# Nanobody substitutions at the surface of MoaD

MoaD is a small bacterial sulfur-carrier protein involved in molybdenum cofactor biosynthesis.

Target sequence: MEIKVRLFATLREGRGKELMISLDDHPTTQMIIDQLNIKKEDVAILLINGRDGALDRVLEKTDVVSLFPPVGGG

Starting nanobody: QVQLVESGGALVQPGGSLRLSCAASGFTYPILLVRWYRQAPGKEREWVAGMIVEDSKTSYEDSVKGRFTISRDDARNTVYLQMNSLKPEDTAVYYCNVLADRQYWGQGTQVTVSS

The two are predicted to dock like this:
Amino acid sequence: MEIKVRLFATLREGRGKELMISLDDHPTTQMIIDQLNIKKEDVAILLINGRDGALDRVLEKTDVVSLFPPVGGG
Amino acid sequence: QVQLVESGGALVQPGGSLRLSCAASGFTYPILLVRWYRQAPGKEREWVAGMIVEDSKTSYEDSVKGRFTISRDDARNTVYLQMNSLKPEDTAVYYCNVLADRQYWGQGTQVTVSS
């Protein structure tokens, strides 16, 4: 199953703006970030189809995942 | 000083319309994501609408699709929520949320839909 993933800000470095990620049964955003070598701590906002989502939510073929890092910091 | 100030909340009858504004000031980092949330008494705050600023891609909670429209005026640095066909269940305090260097929240504006 392929899932569309949008990356923002520093998460794009070495990866690009949009990716199609191939996953086996019951794909989750946790599996996506593991495959992309993105640490959980580097995801400040996770959107699934534009709304707040959970790392362990099982994704559907039509889902679009958007990942925003902790930006600016302070 | 970063500030988000919501306005436009009012008492309206069912079927009415309101436009909420969220005036943003003091930002030195690019705004990446703008969102509206609402919280009814005794309930958890819930997401209503959002826009990814880069491509203006909008998304809406199912119960407001077709009735609410999020928009942004770059020149005024203001985010709007146009609310049409209002229902009693839309009664809540509405909050603006902006992601730039971090998340910022406004103080909220009260919307009451009652006959």

Numbering is sequential along each chain and follows no antibody scheme. The site on MoaD lies mainly on strands bearing Arg6, Phe8, Ala44, Ile45, Leu47 and Phe68. Around them are the helical Arg12 and loop residues including Ala9, Asn49 to Asp52, and Val71.

All structures and effects described here are computed, and none is measured. Each design makes substitutions in the incumbent, the best sequence so far, and is compared with it.

## The CDR loops over the strand face

Applied to the starting binder, R35K in CDR1 and I52V in CDR2 are together predicted to be highly detrimental to binding. Originally, Arg35 forms a salt bridge with target Asp52, and Ile52 rests against target Phe8 and Phe68. The variant has no reliable docked position. Lysine changes the geometry of the charge and valine shortens the hydrophobic reach, so either could be responsible.

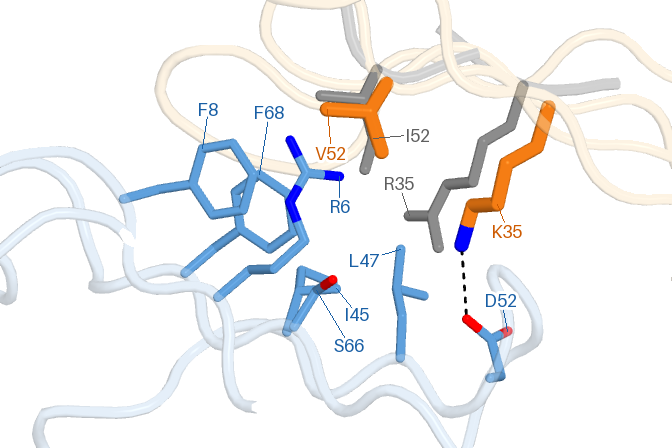
R35K and I52V near target Phe8, Asp52 and Phe68, with old side chains in gray, new ones in orange and target residues in blue. Here and below, any dashes link polar atoms that lie close in one sampled model; the discussion ignores those that don't recur across predictions.

With V34A in CDR1 and K57S in CDR2, the binder is expected to bind about as well as before. Position 34 makes no persistent contact in either form. Lys57 only grazes target Arg6, whereas Ser57 hydrogen-bonds to it, but the pair brings no net gain and is not retained.

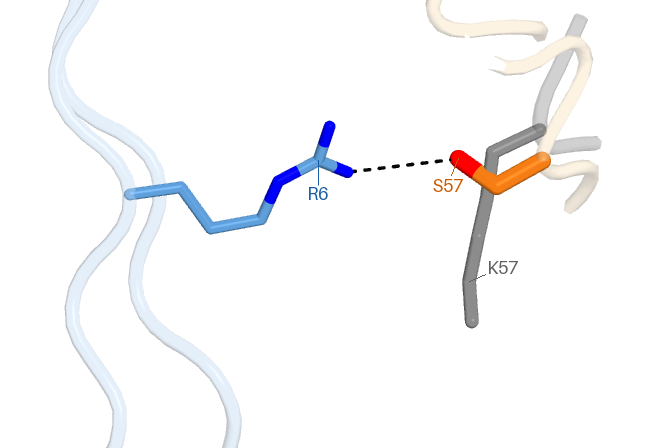
K57S beside target Arg6.

Against MoaD, A100S in CDR3 makes for an essentially unchanged binder in the prediction. Alanine and serine both merely brush target Val71, so the added hydroxyl apparently finds no useful partner.

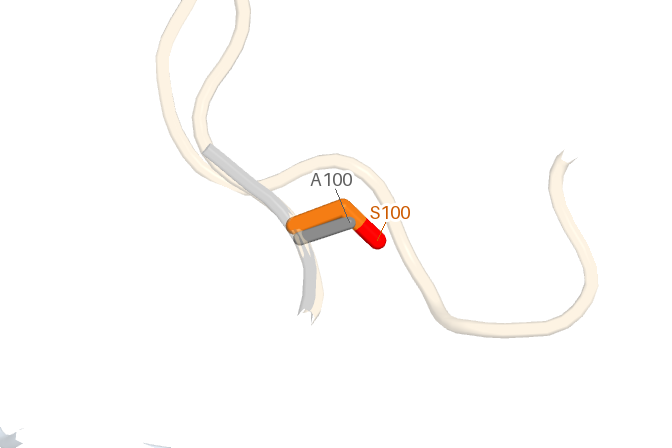
A100S, with no target residue close enough to be drawn.

Relative to the incumbent, I52L and S59A in CDR2 are predicted to give a poorer binder. Ile52 normally meets target Phe8 and Phe68, and Ser59 lies against target Gly50, but the variant cannot be placed with confidence. Leucine moves a branch point and alanine removes a hydroxyl, and their effects cannot be separated.

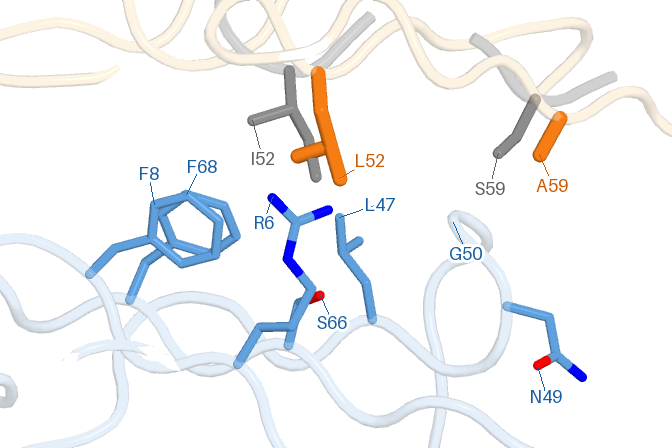
I52L and S59A near target Phe8, Gly50 and Phe68.

Applied alone, S59P is predicted to be severely detrimental. Serine sits close against target Gly50, and with proline no dependable complex emerges. Proline restricts the backbone and cannot donate a hydrogen bond, which may distort this part of CDR2.

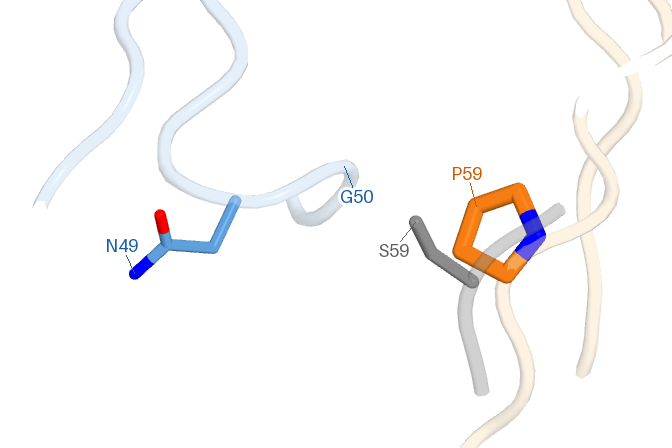
S59P beside target Asn49 and Gly50.

## CDR3 and the edge of the site

The design combining V53T in CDR2 with Q103E in CDR3 is predicted to bind better. Position 53 has no steady contact before or after, and Glu103 gives up the contact that Gln103 makes with target Ile45. These contacts do not explain the gain, and neither substitution can be credited alone. Both are carried forward in the new incumbent.

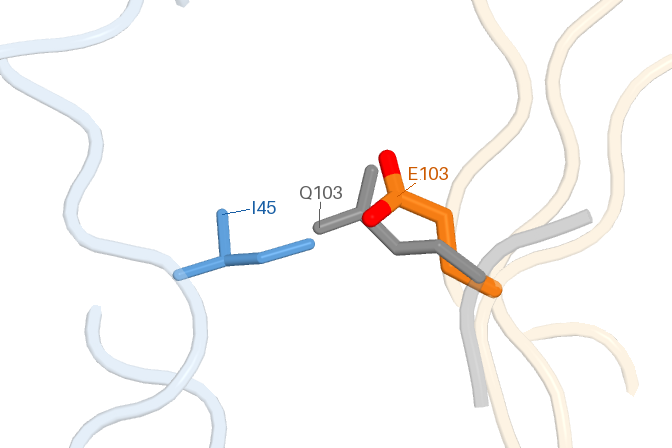
Q103E beside target Ile45.

On this background, A100S again makes for little change in computed binding. Serine skims target Val71 as alanine does. Binder Leu33 loses a contact that it has with target Phe68 in this incumbent, at no evident cost, and Ala100 stays.

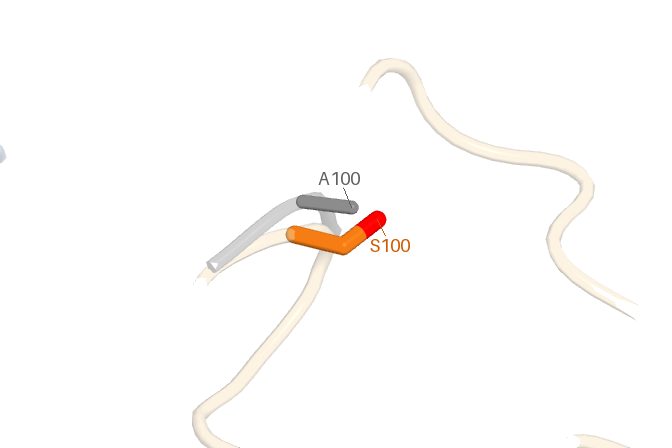
A100S in the incumbent, with no target residue near enough to be shown.

## The hydrophobic patch and its polar rim

Compared with the incumbent, L32Y in CDR1 is predicted to leave a weaker binder. Both leucine and tyrosine lie against target Phe68, so the contacts alone do not account for the decline. A rigid ring with a polar tip may fit this space less comfortably than an aliphatic chain.

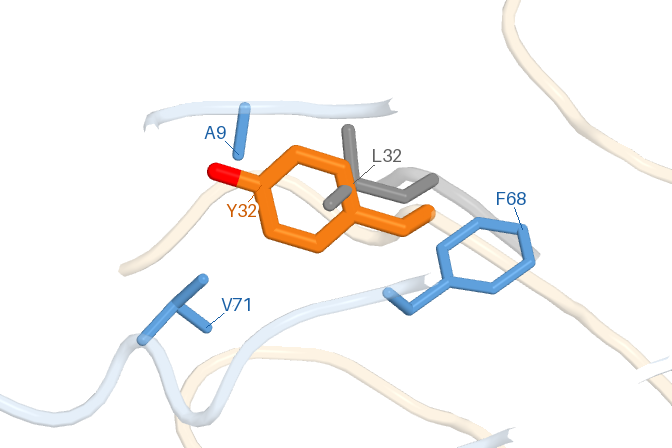
L32Y among target Ala9, Phe68 and Val71.

Applied together, L33E in CDR1 and D101S in CDR3 are predicted to be very damaging. In the incumbent, Leu33 covers target Ile45, Leu47 and Phe68, while the backbone of Asp101 hydrogen-bonds to that of target Gly72. The variant has no credible binding mode. Burying a carboxylate in a hydrophobic patch is the likelier cause, since serine could keep a backbone bond, but neither substitution is isolated.

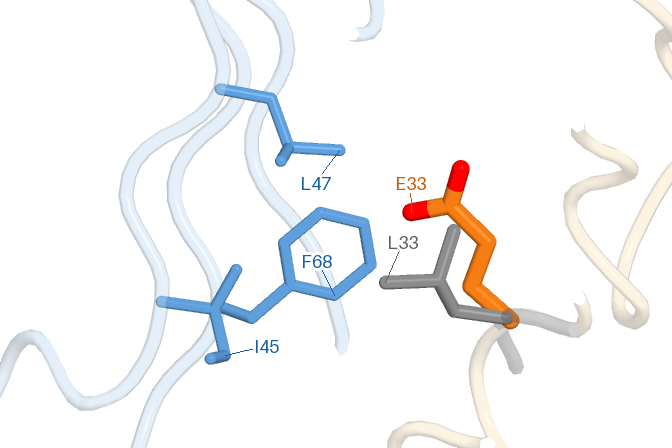
L33E facing target Ile45, Leu47 and Phe68.

The D55Y variant, altered in CDR2, is expected to bind far worse. Asp55 forms a salt bridge with target Arg6. Tyrosine instead lies against Arg6 and Phe8, and binder Ile52 gains contact with target Leu47. The added packing apparently cannot replace the charge pairing.

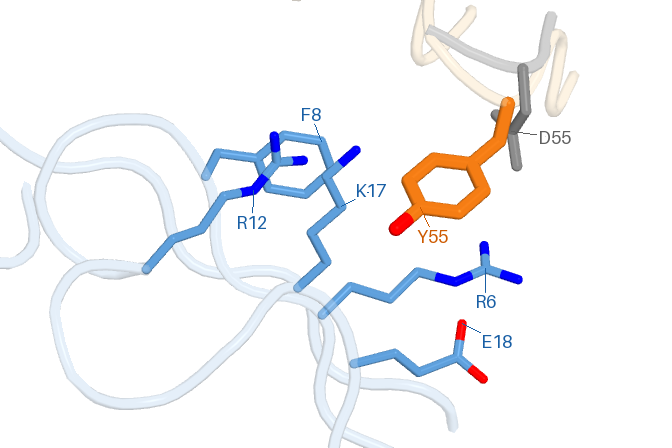
D55Y near target Arg6, Phe8 and Arg12.

Against the target, D55V with S59P makes for a much poorer predicted binder. In the incumbent, Asp55 pairs with target Arg6, while Ser59 touches target Gly50 and hydrogen-bonds to the backbone of Asn49. Neither new side chain can supply those polar interactions, and the docking becomes uncertain. Because S59P is already damaging alone, this design says little about valine.

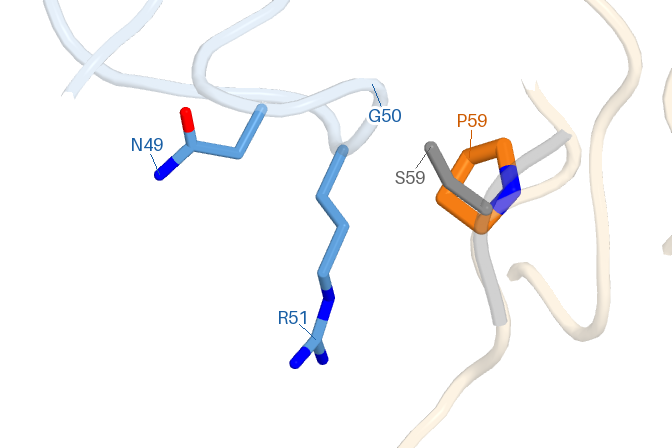
S59P beside target Asn49, Gly50 and Arg51.

Set against the incumbent, Y29F in CDR1 is predicted to leave binding about the same. Tyr29 leans on target Val71, whereas phenylalanine keeps no lasting contact. This suggests that the contact contributes little, and tyrosine remains.

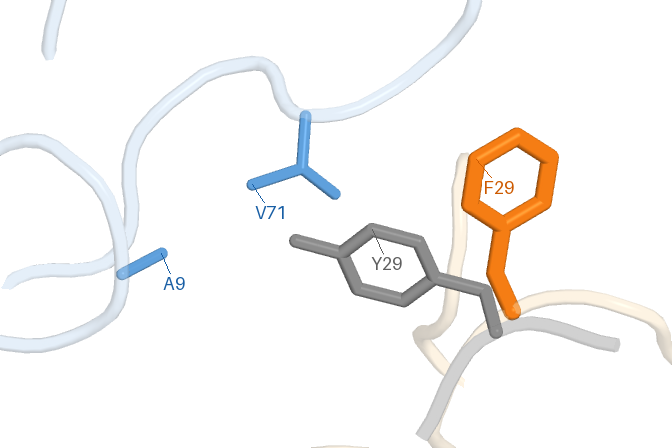
Y29F near target Ala9 and Val71.

Introduced together, Y29W and I52W are predicted to be strongly detrimental. Tyr29 contacts target Val71 and Ile52 contacts target Phe8 and Phe68, but the variant finds no well-defined position. An indole may be too bulky beside the two phenylalanines, although a contribution from Trp29 cannot be excluded.

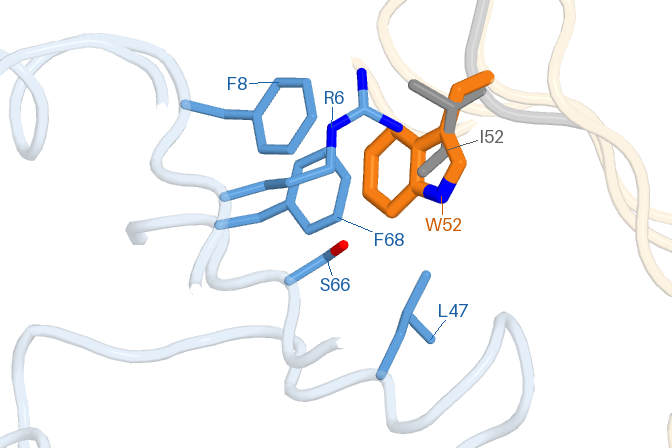
I52W laid onto the earlier design's pose, near target Phe8, Leu47 and Phe68.

With D55V alone, the binder is expected to bind far less well. Valine cannot reproduce the aspartate's salt bridge with target Arg6, and no trustworthy complex results. A small aliphatic residue and a large aromatic one both fare badly here, which points to the missing negative charge as the common cause.

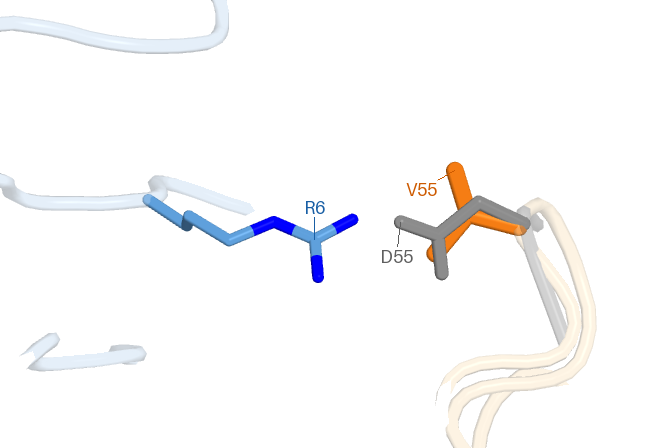
D55V laid onto the earlier design's pose, beside target Arg6.

## Around target Phe68 and Val71

Against MoaD, L99D in CDR3 makes for a far weaker binder in the prediction. Leu99 sits on target Ile45 and Phe68, whereas the aspartate variant cannot be docked reliably. The substitution probably both removes hydrophobic contact and places a charge where nothing compensates for its loss of water.

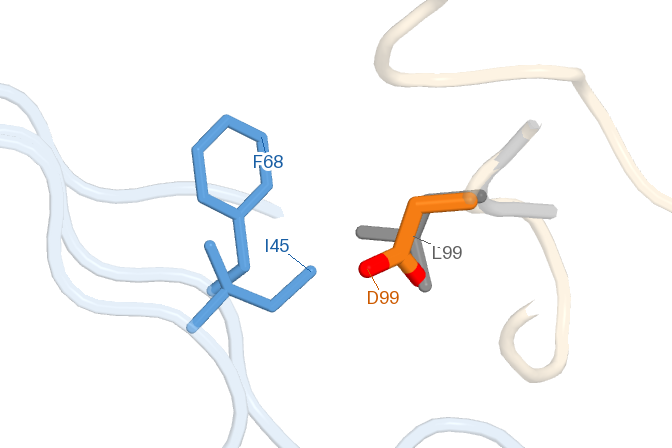
L99D laid onto the earlier design's pose, facing target Ile45 and Phe68.

Relative to the incumbent, L32M in CDR1 is predicted to give a better binder. Methionine keeps the leucine's contact with target Phe68. Its flexible, unbranched chain may follow the surface more closely than either leucine or tyrosine can. Met32 is carried forward.

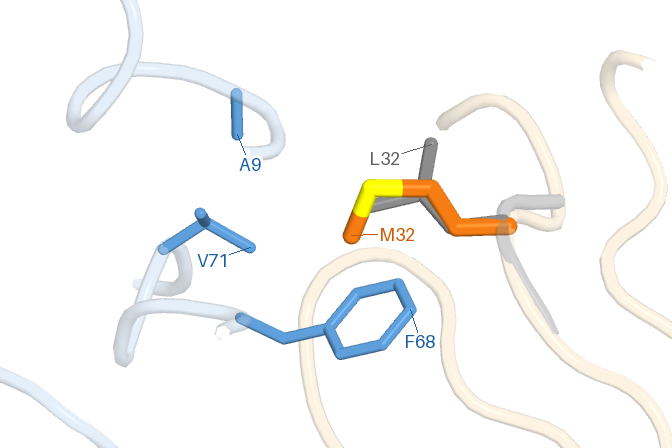
L32M among target Ala9, Phe68 and Val71.

Applied to this binder, L99F in CDR3 is predicted to be beneficial. Phenylalanine retains the leucine's contacts with target Ile45 and Phe68 and extends to Ala44, although binder Leu33 loses touch with Ile45. Taken with the aspartate result, this suggests that the position rewards broad nonpolar coverage. Phe99 joins the incumbent.

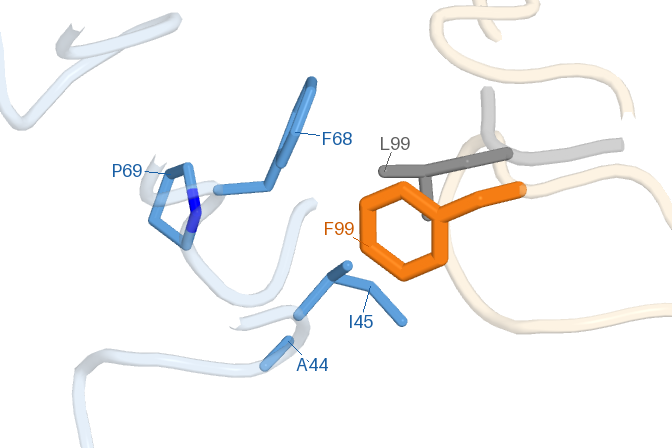
L99F near target Ala44, Ile45, Phe68 and Pro69.

The Y29R variant, changed in CDR1, is expected to bind about as well as the incumbent. Tyrosine's packing against target Val71 gives way to glancing contacts with Val71 and Gly72. As with phenylalanine, loosening this contact seems to cost little, and the substitution is not adopted.

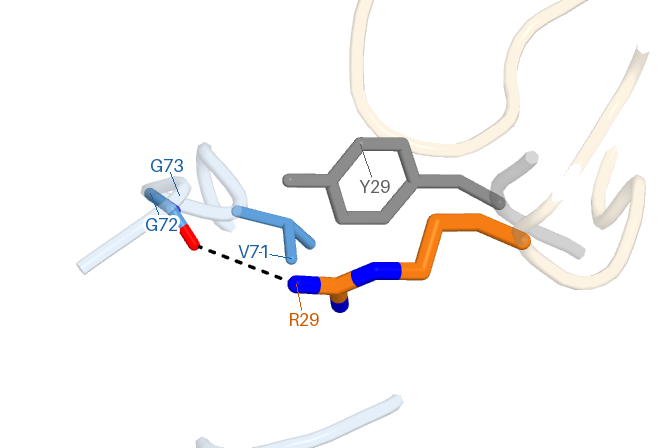
Y29R near target Val71, Gly72 and Gly73.

## The assembled interface

The best design overall carries L32M, V53T, L99F and Q103E. It is predicted to bind far better than the starting nanobody, with a confidently modelled interface.

Final sequence: QVQLVESGGALVQPGGSLRLSCAASGFTYPIMLVRWYRQAPGKEREWVAGMITEDSKTSYEDSVKGRFTISRDDARNTVYLQMNSLKPEDTAVYYCNVFADREYWGQGTQVTVSS

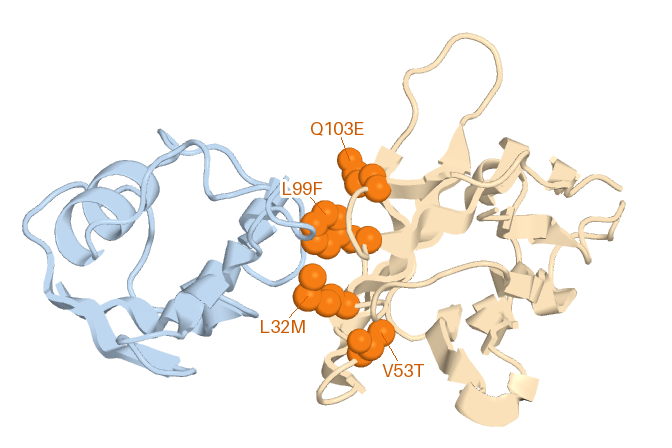
The final complex, with the target in pale blue, the binder in pale orange and side chains that differ from the start as orange spheres.

## What MoaD asks of a binder

The predictions favor a closely fitted hydrophobic core around target Phe68. Binder position 32 does best with flexible methionine, which in the final complex also reaches target Ala9, and position 99 with phenylalanine spanning target Ala44, Ile45 and Phe68. Leu33 on target Leu47 and Ile52 on target Phe8 and Phe68 complete the core. Both seem worth keeping, although they are only ever replaced alongside other substitutions.

At the rim, the predictions favor complementary polar groups, most clearly binder Asp55 opposite target Arg6. The final model also pairs binder Glu54 with target Arg12, and binder Arg35 and Tyr37 with target Asp52, while binder Trp47 rests on target Arg51. None of these is tested individually. Binder Ser59 lies close against target Gly50, Thr53 and Glu103 are favored as a pair for unclear reasons, and positions 29 and 100 tolerate some variation.

The predictions argue against tyrosine at binder position 32, proline at 59, loss of the negative charge at 55, and acidic side chains facing the hydrophobic patch, at 99 and probably at 33.